The starting design is a 68-residue minibinder that lays two helices against its target, a probable chorismate pyruvate-lyase from Aliidiomarina minuta.

Target sequence: MVSDTLFSGSRWDFLRPKTIPDTLANWLFDSGSLTAKLKALNPDFEVEVLRHANGRIYHDEVALLEKDVPCQVREVILRSAGLPVVFARSVIPNADDASLNALNSIGNQPLGEALFSRSDVTHGPIAVTQFSAQSNMASFNEELLGSRQALWGRRRKFEITDNPVLVTEVFLSSAPCYKEPA

Starting binder: SPLLAELAELRAELRALEAEIAEMERELEAQGGDGDEELKAAIDQAKKEALLIKGRIERVERMYAAQQ

Backbone model:
């Protein structure tokens, strides 16, 4: 029986795929803030918070396996011109740390801006996966957008004062990374 | 058995990650060993995750042994 998580069946690879379109690669491997990139493309940008509560890590969130403590799970939809373009899941350990507490208190503000605005954040390497058209993630996209396709995700571990934060960003079917340039 | 199924998945994940590390190390060596800090960071992170998977495997093995 398949796991109940949105990321069931995913395998996250640090090696870049050799045969993907340049447009997709430019979005997947941009080391900067995804939020800033989306705002630059279209200033009509919105964060819709789906969940920000205590939660459990997913099995595939390997970078956090040694953290046997409660985590805050923040799940959002990033919208560009009203369209959902990114599903983002952030896992933030509960710790007595002011920087982590600030991240847990951002409300509906973009997490990416908070992470990239700070000099005390170490930015880990990007890992990627492709969710098949039959995945739970593809079903989530279909419920939201009415279409079904394979979807690409990226994941990074950030460290704030030796506390890991794991951010996963899945490009939904309306995302600009799937569009060919004019 | 659910624990045996989990062990099989963890072992497959570890094997895949070790293969990925070996491939990244070959790429770094082909570059002369000094050039690509992004590749070095990816290797380091992948090795850390491999250790975490190994730790999980050990814990699941102990749980399975306790059921026997």
């Amino acid at each position: 029986m398949v796991s109940d998580t949105l990321f069931s069946g995913s395998r996250w690879d640090f090696l870049r795929p050799k045969t993907i379109p340049d447009t997709l690669a430019n979005w997947l491997f941009d080391s900067g803030s995804l939020t800033a990139k989306l705002k630059a493309l279209n200033p009509d940008f919105e964060v819709e918070v789906l969940r920000h509560a205590n939660g459990r890590i997913y099995h595939d969130e390997v970078a956090l396996l040694e953290k046997d403590v409660p985590c805050q799970v923040r799940e959002v939809i990033l919208r560009s011109a009203g369209l959902p373009v990114v599903f983002a899941r952030s896992v933030i350990p509960n710790a007595d740390d002011a920087s982590l507490n600030a991240l847990n208190s951002i409300g509906n503000q973009p997490l990416g801006e908070a992470l990239f605005s700070r000099s005390d954040v170490t930015h880990g390497p990007i890992a990627v996966t492709q969710f098949s058209a039959q995945s739970n993630m593809a079903s989530f996209n279909e419920e939201l957008l009415g279409s079904r396709q394979a979807l690409w995700g990226r994941r990074r571990k950030f460290e704030i004062t030796d506390n890991p934060v794991l951010v996963t960003e899945v490009f939904l079917s309306s995302a600009p990374c799937y569009k060919e340039p004019a | 058995s659910p624990l045996l199924a989990e062990l099989a998945e963890l072992r497959a994940e570890l094997r895949a990650l070790e293969a990925e590390i070996a491939e990244m190390e070959r790429e770094l060596e082909a570059q002369g060993g000094d050039g690509d800090e992004e590749l070095k960071a990816a290797i380091d992170q992948a090795k850390k995750e491999a250790l975490l998977i190994k730790g999980r495997i050990e814990r699941v093995e102990r749980m399975y042994a306790a059921q026997q």

Every structure here is a model, and every binding outcome is predicted from such models rather than measured.

On the binder's first helix, Leu10 rests against target His59, Ala16 meets target Arg11, and Glu20 hydrogen-bonds to the backbone of target Phe14 and Leu15. On the second, Ala42, Gln45, Ala46 and Glu49 gather around target Phe14, while Leu52 and Ile53 lie against the target helix bearing Val62. This design is our first incumbent, the running best on which each step builds.

## Step 1: Glu6Gly/Ala16Val

Problem: What does Glu6Gly/Ala16Val, on the first helix, do to predicted binding?

Solution: The variant is predicted to bind far worse. Binder Glu6 grazed target His59 and Ala16 touched target Arg11, but now the binder cannot be placed reliably. Glycine and valine both favor helices less than the residues they replace, so either may contribute.

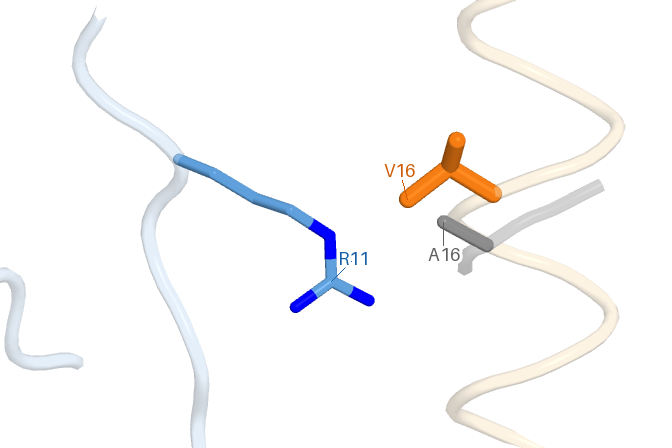
Ala16Val beside target Arg11, with the old side chain gray, the new one orange and the target blue. Each close-up shows one of several predicted models, with close polar atoms joined by dashes; the text counts only contacts that most of the models share.

## Step 2: Glu49Met

Problem: How does Glu49Met, which removes a charge from the second helix, fare?

Solution: It underperforms badly in silico. Binder Glu49 lay against target Phe14, Val62 and Ala63, and with methionine no dependable pose emerges. Such nonpolar neighbors ought to suit methionine, so the contacts do not explain the loss.

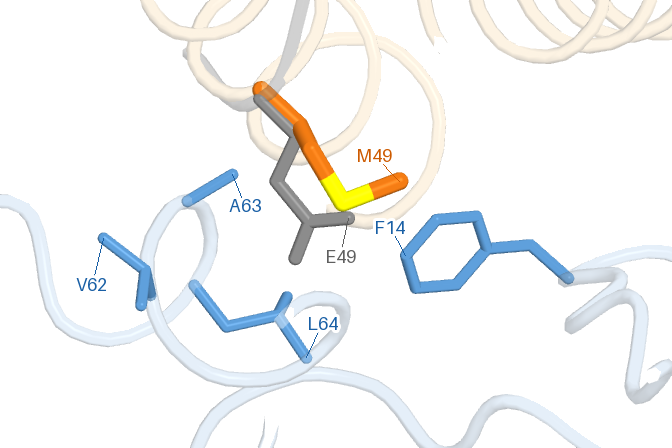
Glu49Met among target Phe14, Val62, Ala63 and Leu64.

## Step 3: Leu10His

Problem: What happens when Leu10His puts a polar ring on the first helix?

Solution: This is predicted to weaken binding sharply, leaving the binder's position uncertain. Leucine offered target His59 a nonpolar surface, which histidine probably imitates poorly.

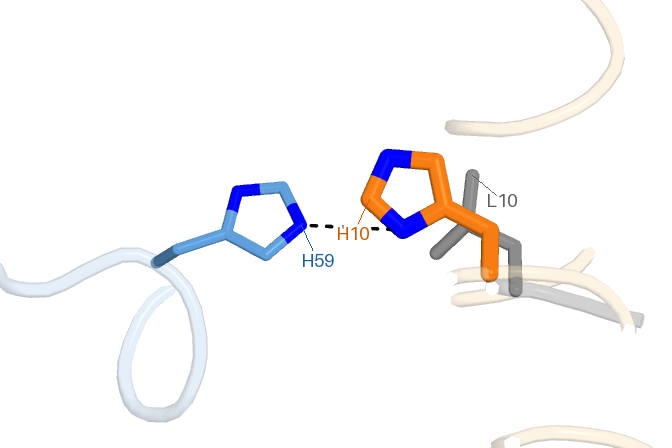
Leu10His next to target His59.

## Step 4: Gln45Leu/Leu52Val

Problem: What should we expect from Gln45Leu/Leu52Val on the second helix?

Solution: A much poorer predicted binder, with no settled placement. Binder Gln45 touched target Phe14 and Pro125 and hydrogen-bonded to Lys157, while Leu52 covered target Val62, Ala63 and Glu66. A leucine side chain cannot make that hydrogen bond, although this pair isolates neither mutation.

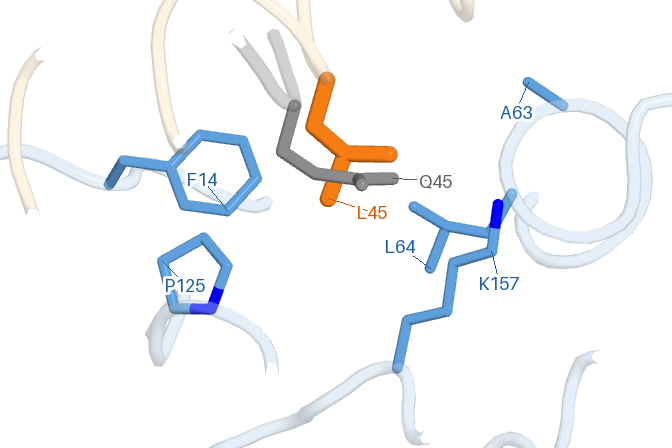
Gln45Leu with target Phe14, Pro125 and Lys157.

## Step 5: Ala16Val/Leu52Tyr

Problem: Ala16Val/Leu52Tyr enlarges a side chain on each helix. What follows?

Solution: The pair is predicted to bind far worse, and its contacts are unresolved. Binder Ala16 sat against target Arg11, and Leu52 against target Val62, Ala63 and Glu66. Added bulk could crowd either site.

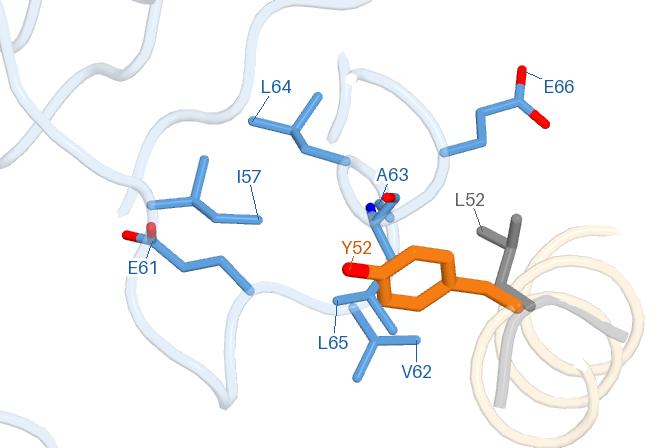
Leu52Tyr, laid onto the incumbent's pose, near target Val62, Ala63 and Glu66.

## Step 6: Ala42Arg/Glu49Ile

Problem: Does Ala42Arg/Glu49Ile help or hurt?

Solution: It is predicted to weaken binding greatly, and no trustworthy arrangement appears. Both original residues touched target Phe14. A long, charged arginine may not fit where alanine did, but isoleucine could also be responsible.

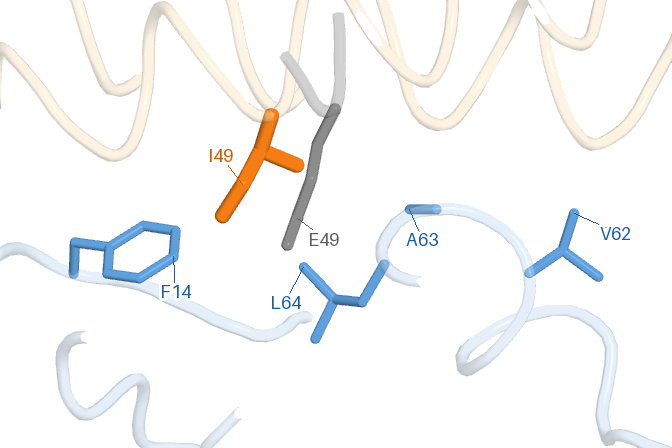
Glu49Ile facing target Phe14, Val62, Ala63 and Leu64.

## Step 7: Ala41Phe/Ala42Asp/Gln45Gly/Glu49Asp

Problem: What comes of remodeling the second helix with Ala41Phe/Ala42Asp/Gln45Gly/Glu49Asp?

Solution: The variant underperforms severely in silico and has no clear pose. Binder Ala41 only brushed target Pro125, but the other three residues bordered target Phe14. Placing a charge beside that ring and losing glutamine's bond to target Lys157 are both plausible costs.

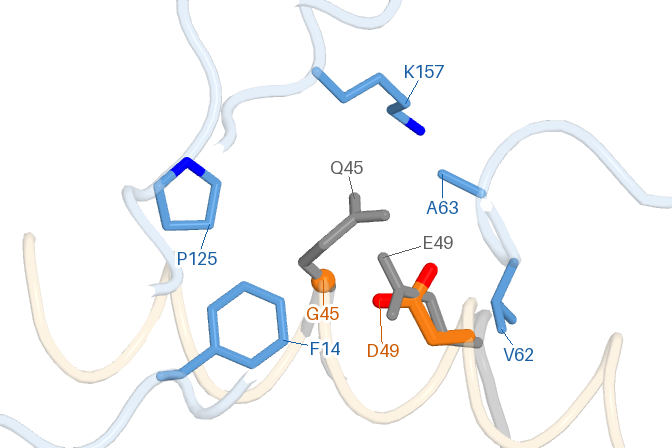
Gln45Gly and Glu49Asp, superimposed on the incumbent's pose, with target Phe14, Val62, Ala63, Pro125 and Lys157.

## Step 8: Glu13Asp/Glu23Lys

Problem: Glu13Asp/Glu23Lys shortens one first-helix acid and reverses another's charge. With what result?

Solution: This is a far poorer predicted binder. Binder Glu13 skimmed target His59 and Val62, and Glu23 leaned on target Leu15. The variant cannot be positioned with confidence, and those old contacts offer no clear reason why.

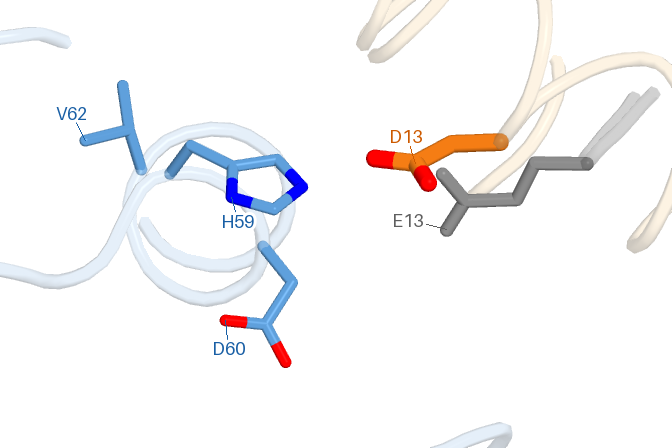
Glu13Asp near target His59, Asp60 and Val62.

## Step 9: Glu49Asp

Problem: What does Glu49Asp do on its own?

Solution: It is predicted to weaken binding markedly, leaving the pose in doubt. The charge is unchanged, so the cause may be a shorter reach toward target Phe14, Val62 and Ala63, or aspartate's lower tendency to form helices.

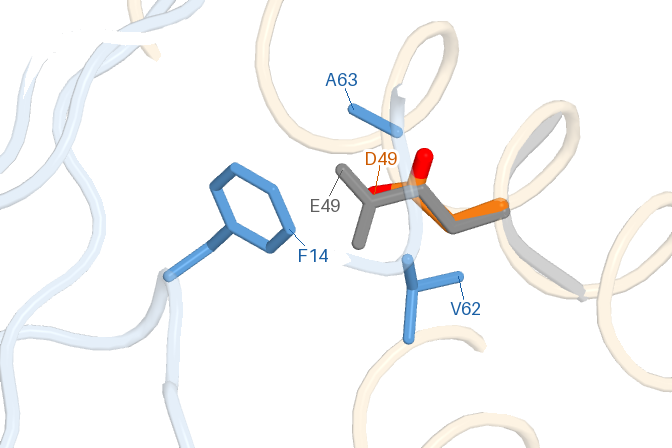
Glu49Asp, overlaid on the incumbent's pose, with target Phe14, Val62 and Ala63.

## Step 10: Ala42Ser/Ala46Leu/Glu49Met/Arg59Gln

Problem: How does Ala42Ser/Ala46Leu/Glu49Met/Arg59Gln compare with the incumbent?

Solution: It is predicted to bind much worse, so the starting design still stands. Both binder alanines flanked target Phe14, and Arg59 just reached target Leu65; the new contacts cannot be read reliably. Glu49Met alone was already costly in this setting, so we learn little about the other three.

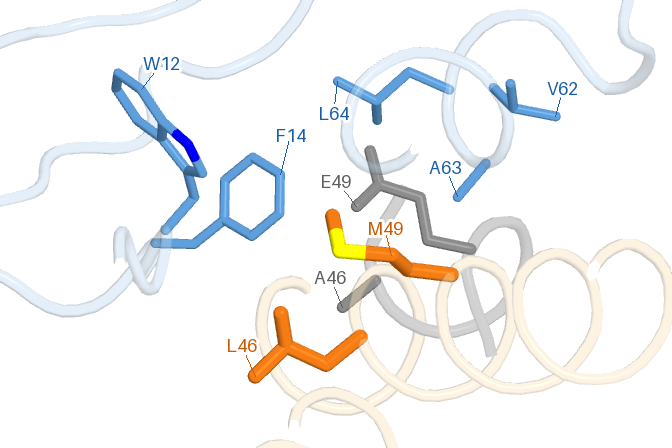
Glu49Met and Ala46Leu around target Trp12, Phe14, Val62, Ala63 and Leu64.

## Step 11: Glu13Leu/Leu52Val

Problem: Where does Glu13Leu/Leu52Val, one mutation per helix, take us?

Solution: It outperforms the incumbent in silico and replaces it. Where glutamate made only glancing contact, binder Leu13 now presses against target His59 and Asp60, perhaps because it adds nonpolar surface without bringing a negative charge to that aspartate. Binder Val52 keeps target Ala63 and Glu66 but gives up Val62.

The binder appears to resettle. Its Ala42 gains target Pro125, Gln45 gains target Leu64, and Lys48 gains target Glu66, while its Glu20 loses target Leu15 and its packing against Phe14. Leu52Val also appeared in step 4's loss, but neither mutation is tested alone, so the credit belongs to the pair.

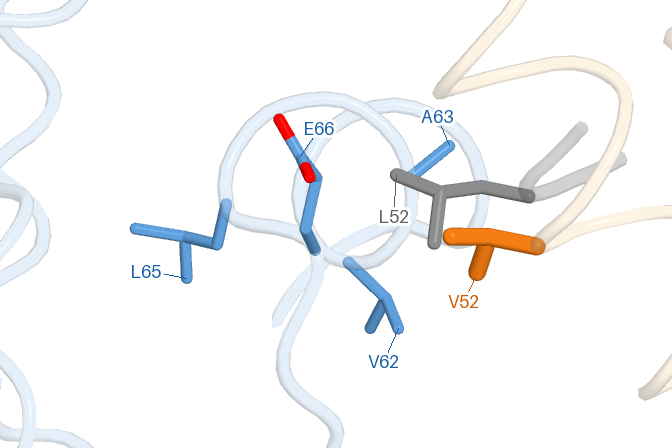
Leu52Val beside target Val62, Ala63, Leu65 and Glu66.

## Step 12: Glu49Met

Problem: What does Glu49Met do in the new incumbent?

Solution: This time it is predicted to strengthen binding, and it is kept. In the incumbent, binder Glu49 touched target Ala63 and Leu64 but no longer Phe14. Methionine reaches all three, and binder Gln45 gains a hydrogen bond to target Glu66.

The shifted interface plausibly lets a long, flexible, nonpolar side chain fill this patch. Set beside step 2, this shows how much a mutation's effect depends on the rest of the design.

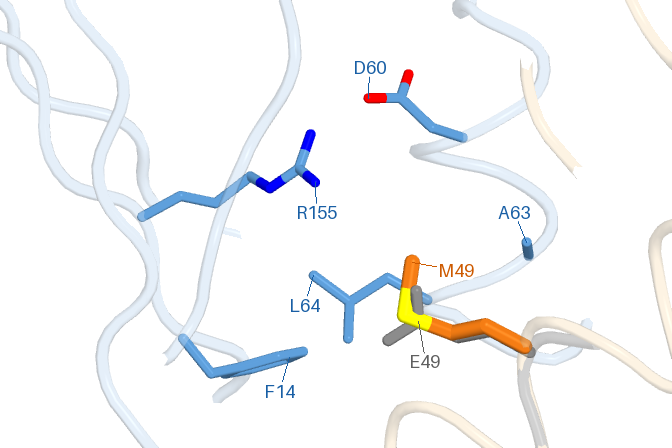
Glu49Met with target Phe14, Asp60, Ala63, Leu64 and Arg155.

## Step 13: Ala16Asp/Glu20Gln/Lys48Arg/Ile53Thr

Problem: Ala16Asp/Glu20Gln/Lys48Arg/Ile53Thr changes the polar chemistry of both helices. Which way does it go?

Solution: The result is a better predicted binder, and all four mutations carry forward. Binder Asp16 adds a salt bridge to target Arg11, which alanine merely touched. Binder Gln20 removes a like charge from beside target Asp13 and hydrogen-bonds to the backbone of target Trp12 as well as Phe14. Binder Arg48 forms a salt bridge with target Glu66 that lysine did not make, while Thr53 nearly loses contact with target Ala63.

Elsewhere, binder Glu9 and Arg56 gain hydrogen bonds to target His59, and Arg56 meets target Val62. Better charge matching is a likely explanation, though no single mutation can claim it.

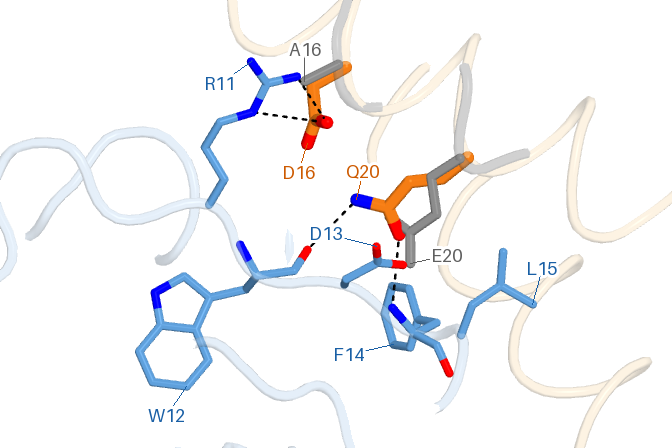
Glu20Gln and Ala16Asp along target Arg11, Trp12, Asp13, Phe14 and Leu15.

## Step 14: Glu23Val/Glu38Tyr/Ala41Ile/Arg48Tyr

Problem: What is the effect of adding hydrophobic surface through Glu23Val/Glu38Tyr/Ala41Ile/Arg48Tyr?

Solution: The variant is predicted to bind worse and is set aside. Binder Val23 keeps target Leu15. Binder Tyr38 and Ile41 settle on target Pro125 from positions that contributed little, and Tyr38 hydrogen-bonds to the backbone of target Ile126. However, binder Tyr48 touches target Glu66 without a salt bridge, and binder Arg56 loses its bridge to target Asp68. The lost charge pairs may outweigh the added packing.

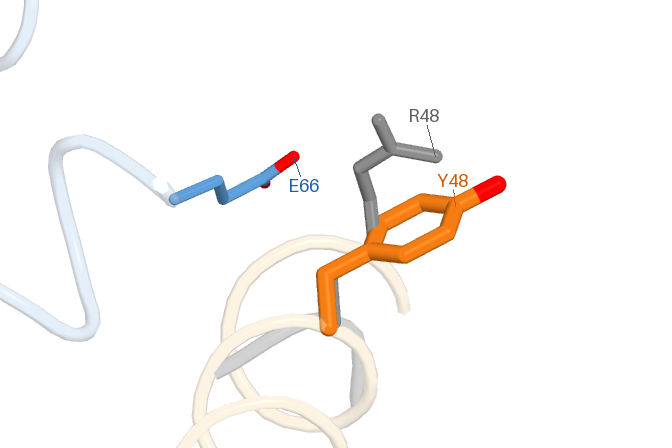
Arg48Tyr opposite target Glu66.

## Step 15: Gln45Lys

Problem: What if Gln45Lys adds a positive charge to the second helix?

Solution: The design underperforms heavily in silico, with no reliable placement. Binder Gln45 lay against target Phe14 and Leu64 while hydrogen-bonding to Glu66 and Lys157. An amide both donates and accepts hydrogen bonds, whereas lysine only donates and is probably repelled by target Lys157.

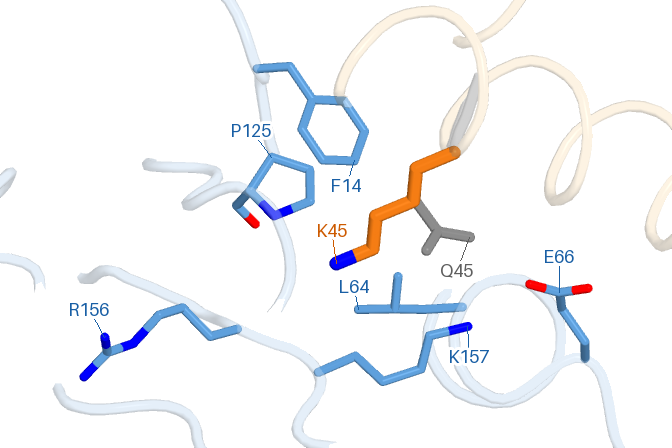
Gln45Lys, placed on the incumbent's pose, among target Phe14, Leu64, Glu66 and Lys157.

## Step 16: Leu13Ser/Asp16His/Glu38Gln/Met49Val

Problem: How does the incumbent respond to Leu13Ser/Asp16His/Glu38Gln/Met49Val?

Solution: The set is predicted to weaken binding and is dropped. Binder Ser13 lets go of target His59 and Asp60, and Val49 falls short of target Phe14. Binder His16 trades the salt bridge with target Arg11 for a hydrogen bond to Asp13, while position 38 stays uninvolved.

Binder Glu9 switches from target His59 to a bridge with Arg11, Gln20 gains a bond to target Asp13, and Gln45 loses its bond to target Glu66. The new polar contacts seemingly fail to repay what is lost.

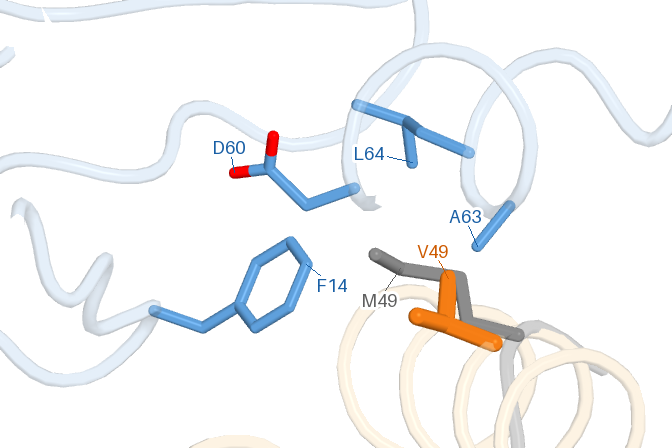
Met49Val near target Phe14, Asp60, Ala63 and Leu64.

## Step 17: Glu38Gly

Problem: What does removing a side chain with Glu38Gly do?

Solution: Predicted binding is about the same, and the incumbent stays. Neither glutamate nor glycine makes lasting contact with the target, which probably explains the tolerance.

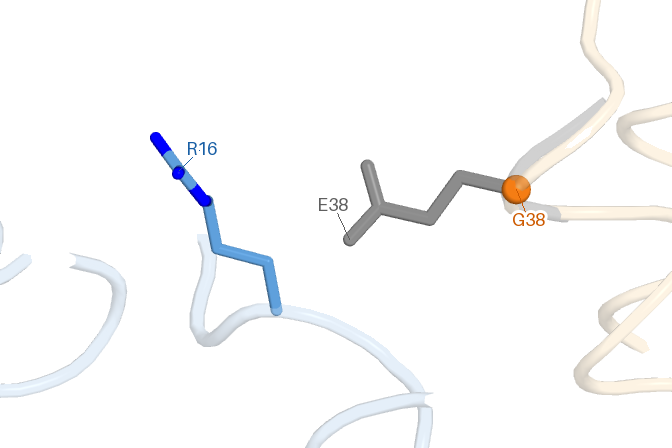
Glu38Gly with target Arg16.

## What the predictions favor

The best design overall comes from step 13 and carries Glu13Leu/Ala16Asp/Glu20Gln/Lys48Arg/Glu49Met/Leu52Val/Ile53Thr. It is predicted to bind far better than the start, with a confidently modeled interface.

Final binder: SPLLAELAELRALLRDLEAQIAEMERELEAQGGDGDEELKAAIDQAKRMALVTKGRIERVERMYAAQQ

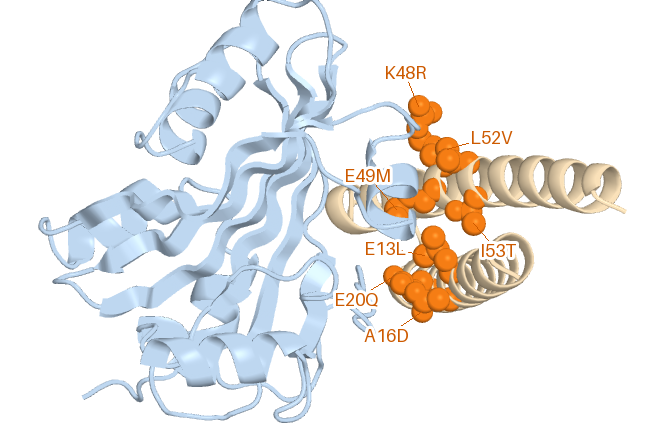
The whole final complex, with the target pale blue, the binder pale orange and side chains that differ from the start as orange spheres.

The predictions favor nonpolar cover at two sites. Binder Met24, Ala42, Ala46 and Met49 surround target Phe14, while binder Leu10 and Leu13 cover target His59. Position 49 seems to need reach, although methionine helps only once Glu13Leu/Leu52Val is present.

Around these sites, the models favor matched polar groups: an acid at binder position 16 for target Arg11, a neutral amide at 20 beside target Asp13, and arginines at 48 and 56 for target Glu66 and Asp68. Much of this arrived together, so individual contributions remain uncertain. Glutamine suits position 45, where it links target Glu66 and Lys157.

The clearest mutations to avoid are Leu10His, Gln45Lys and Glu49Asp, each predicted to be very costly alone in the design where it is tried. Combined mutations also caution against bulk at binder position 42, smaller side chains at 13 and 49, and trading salt bridges for packing around position 38.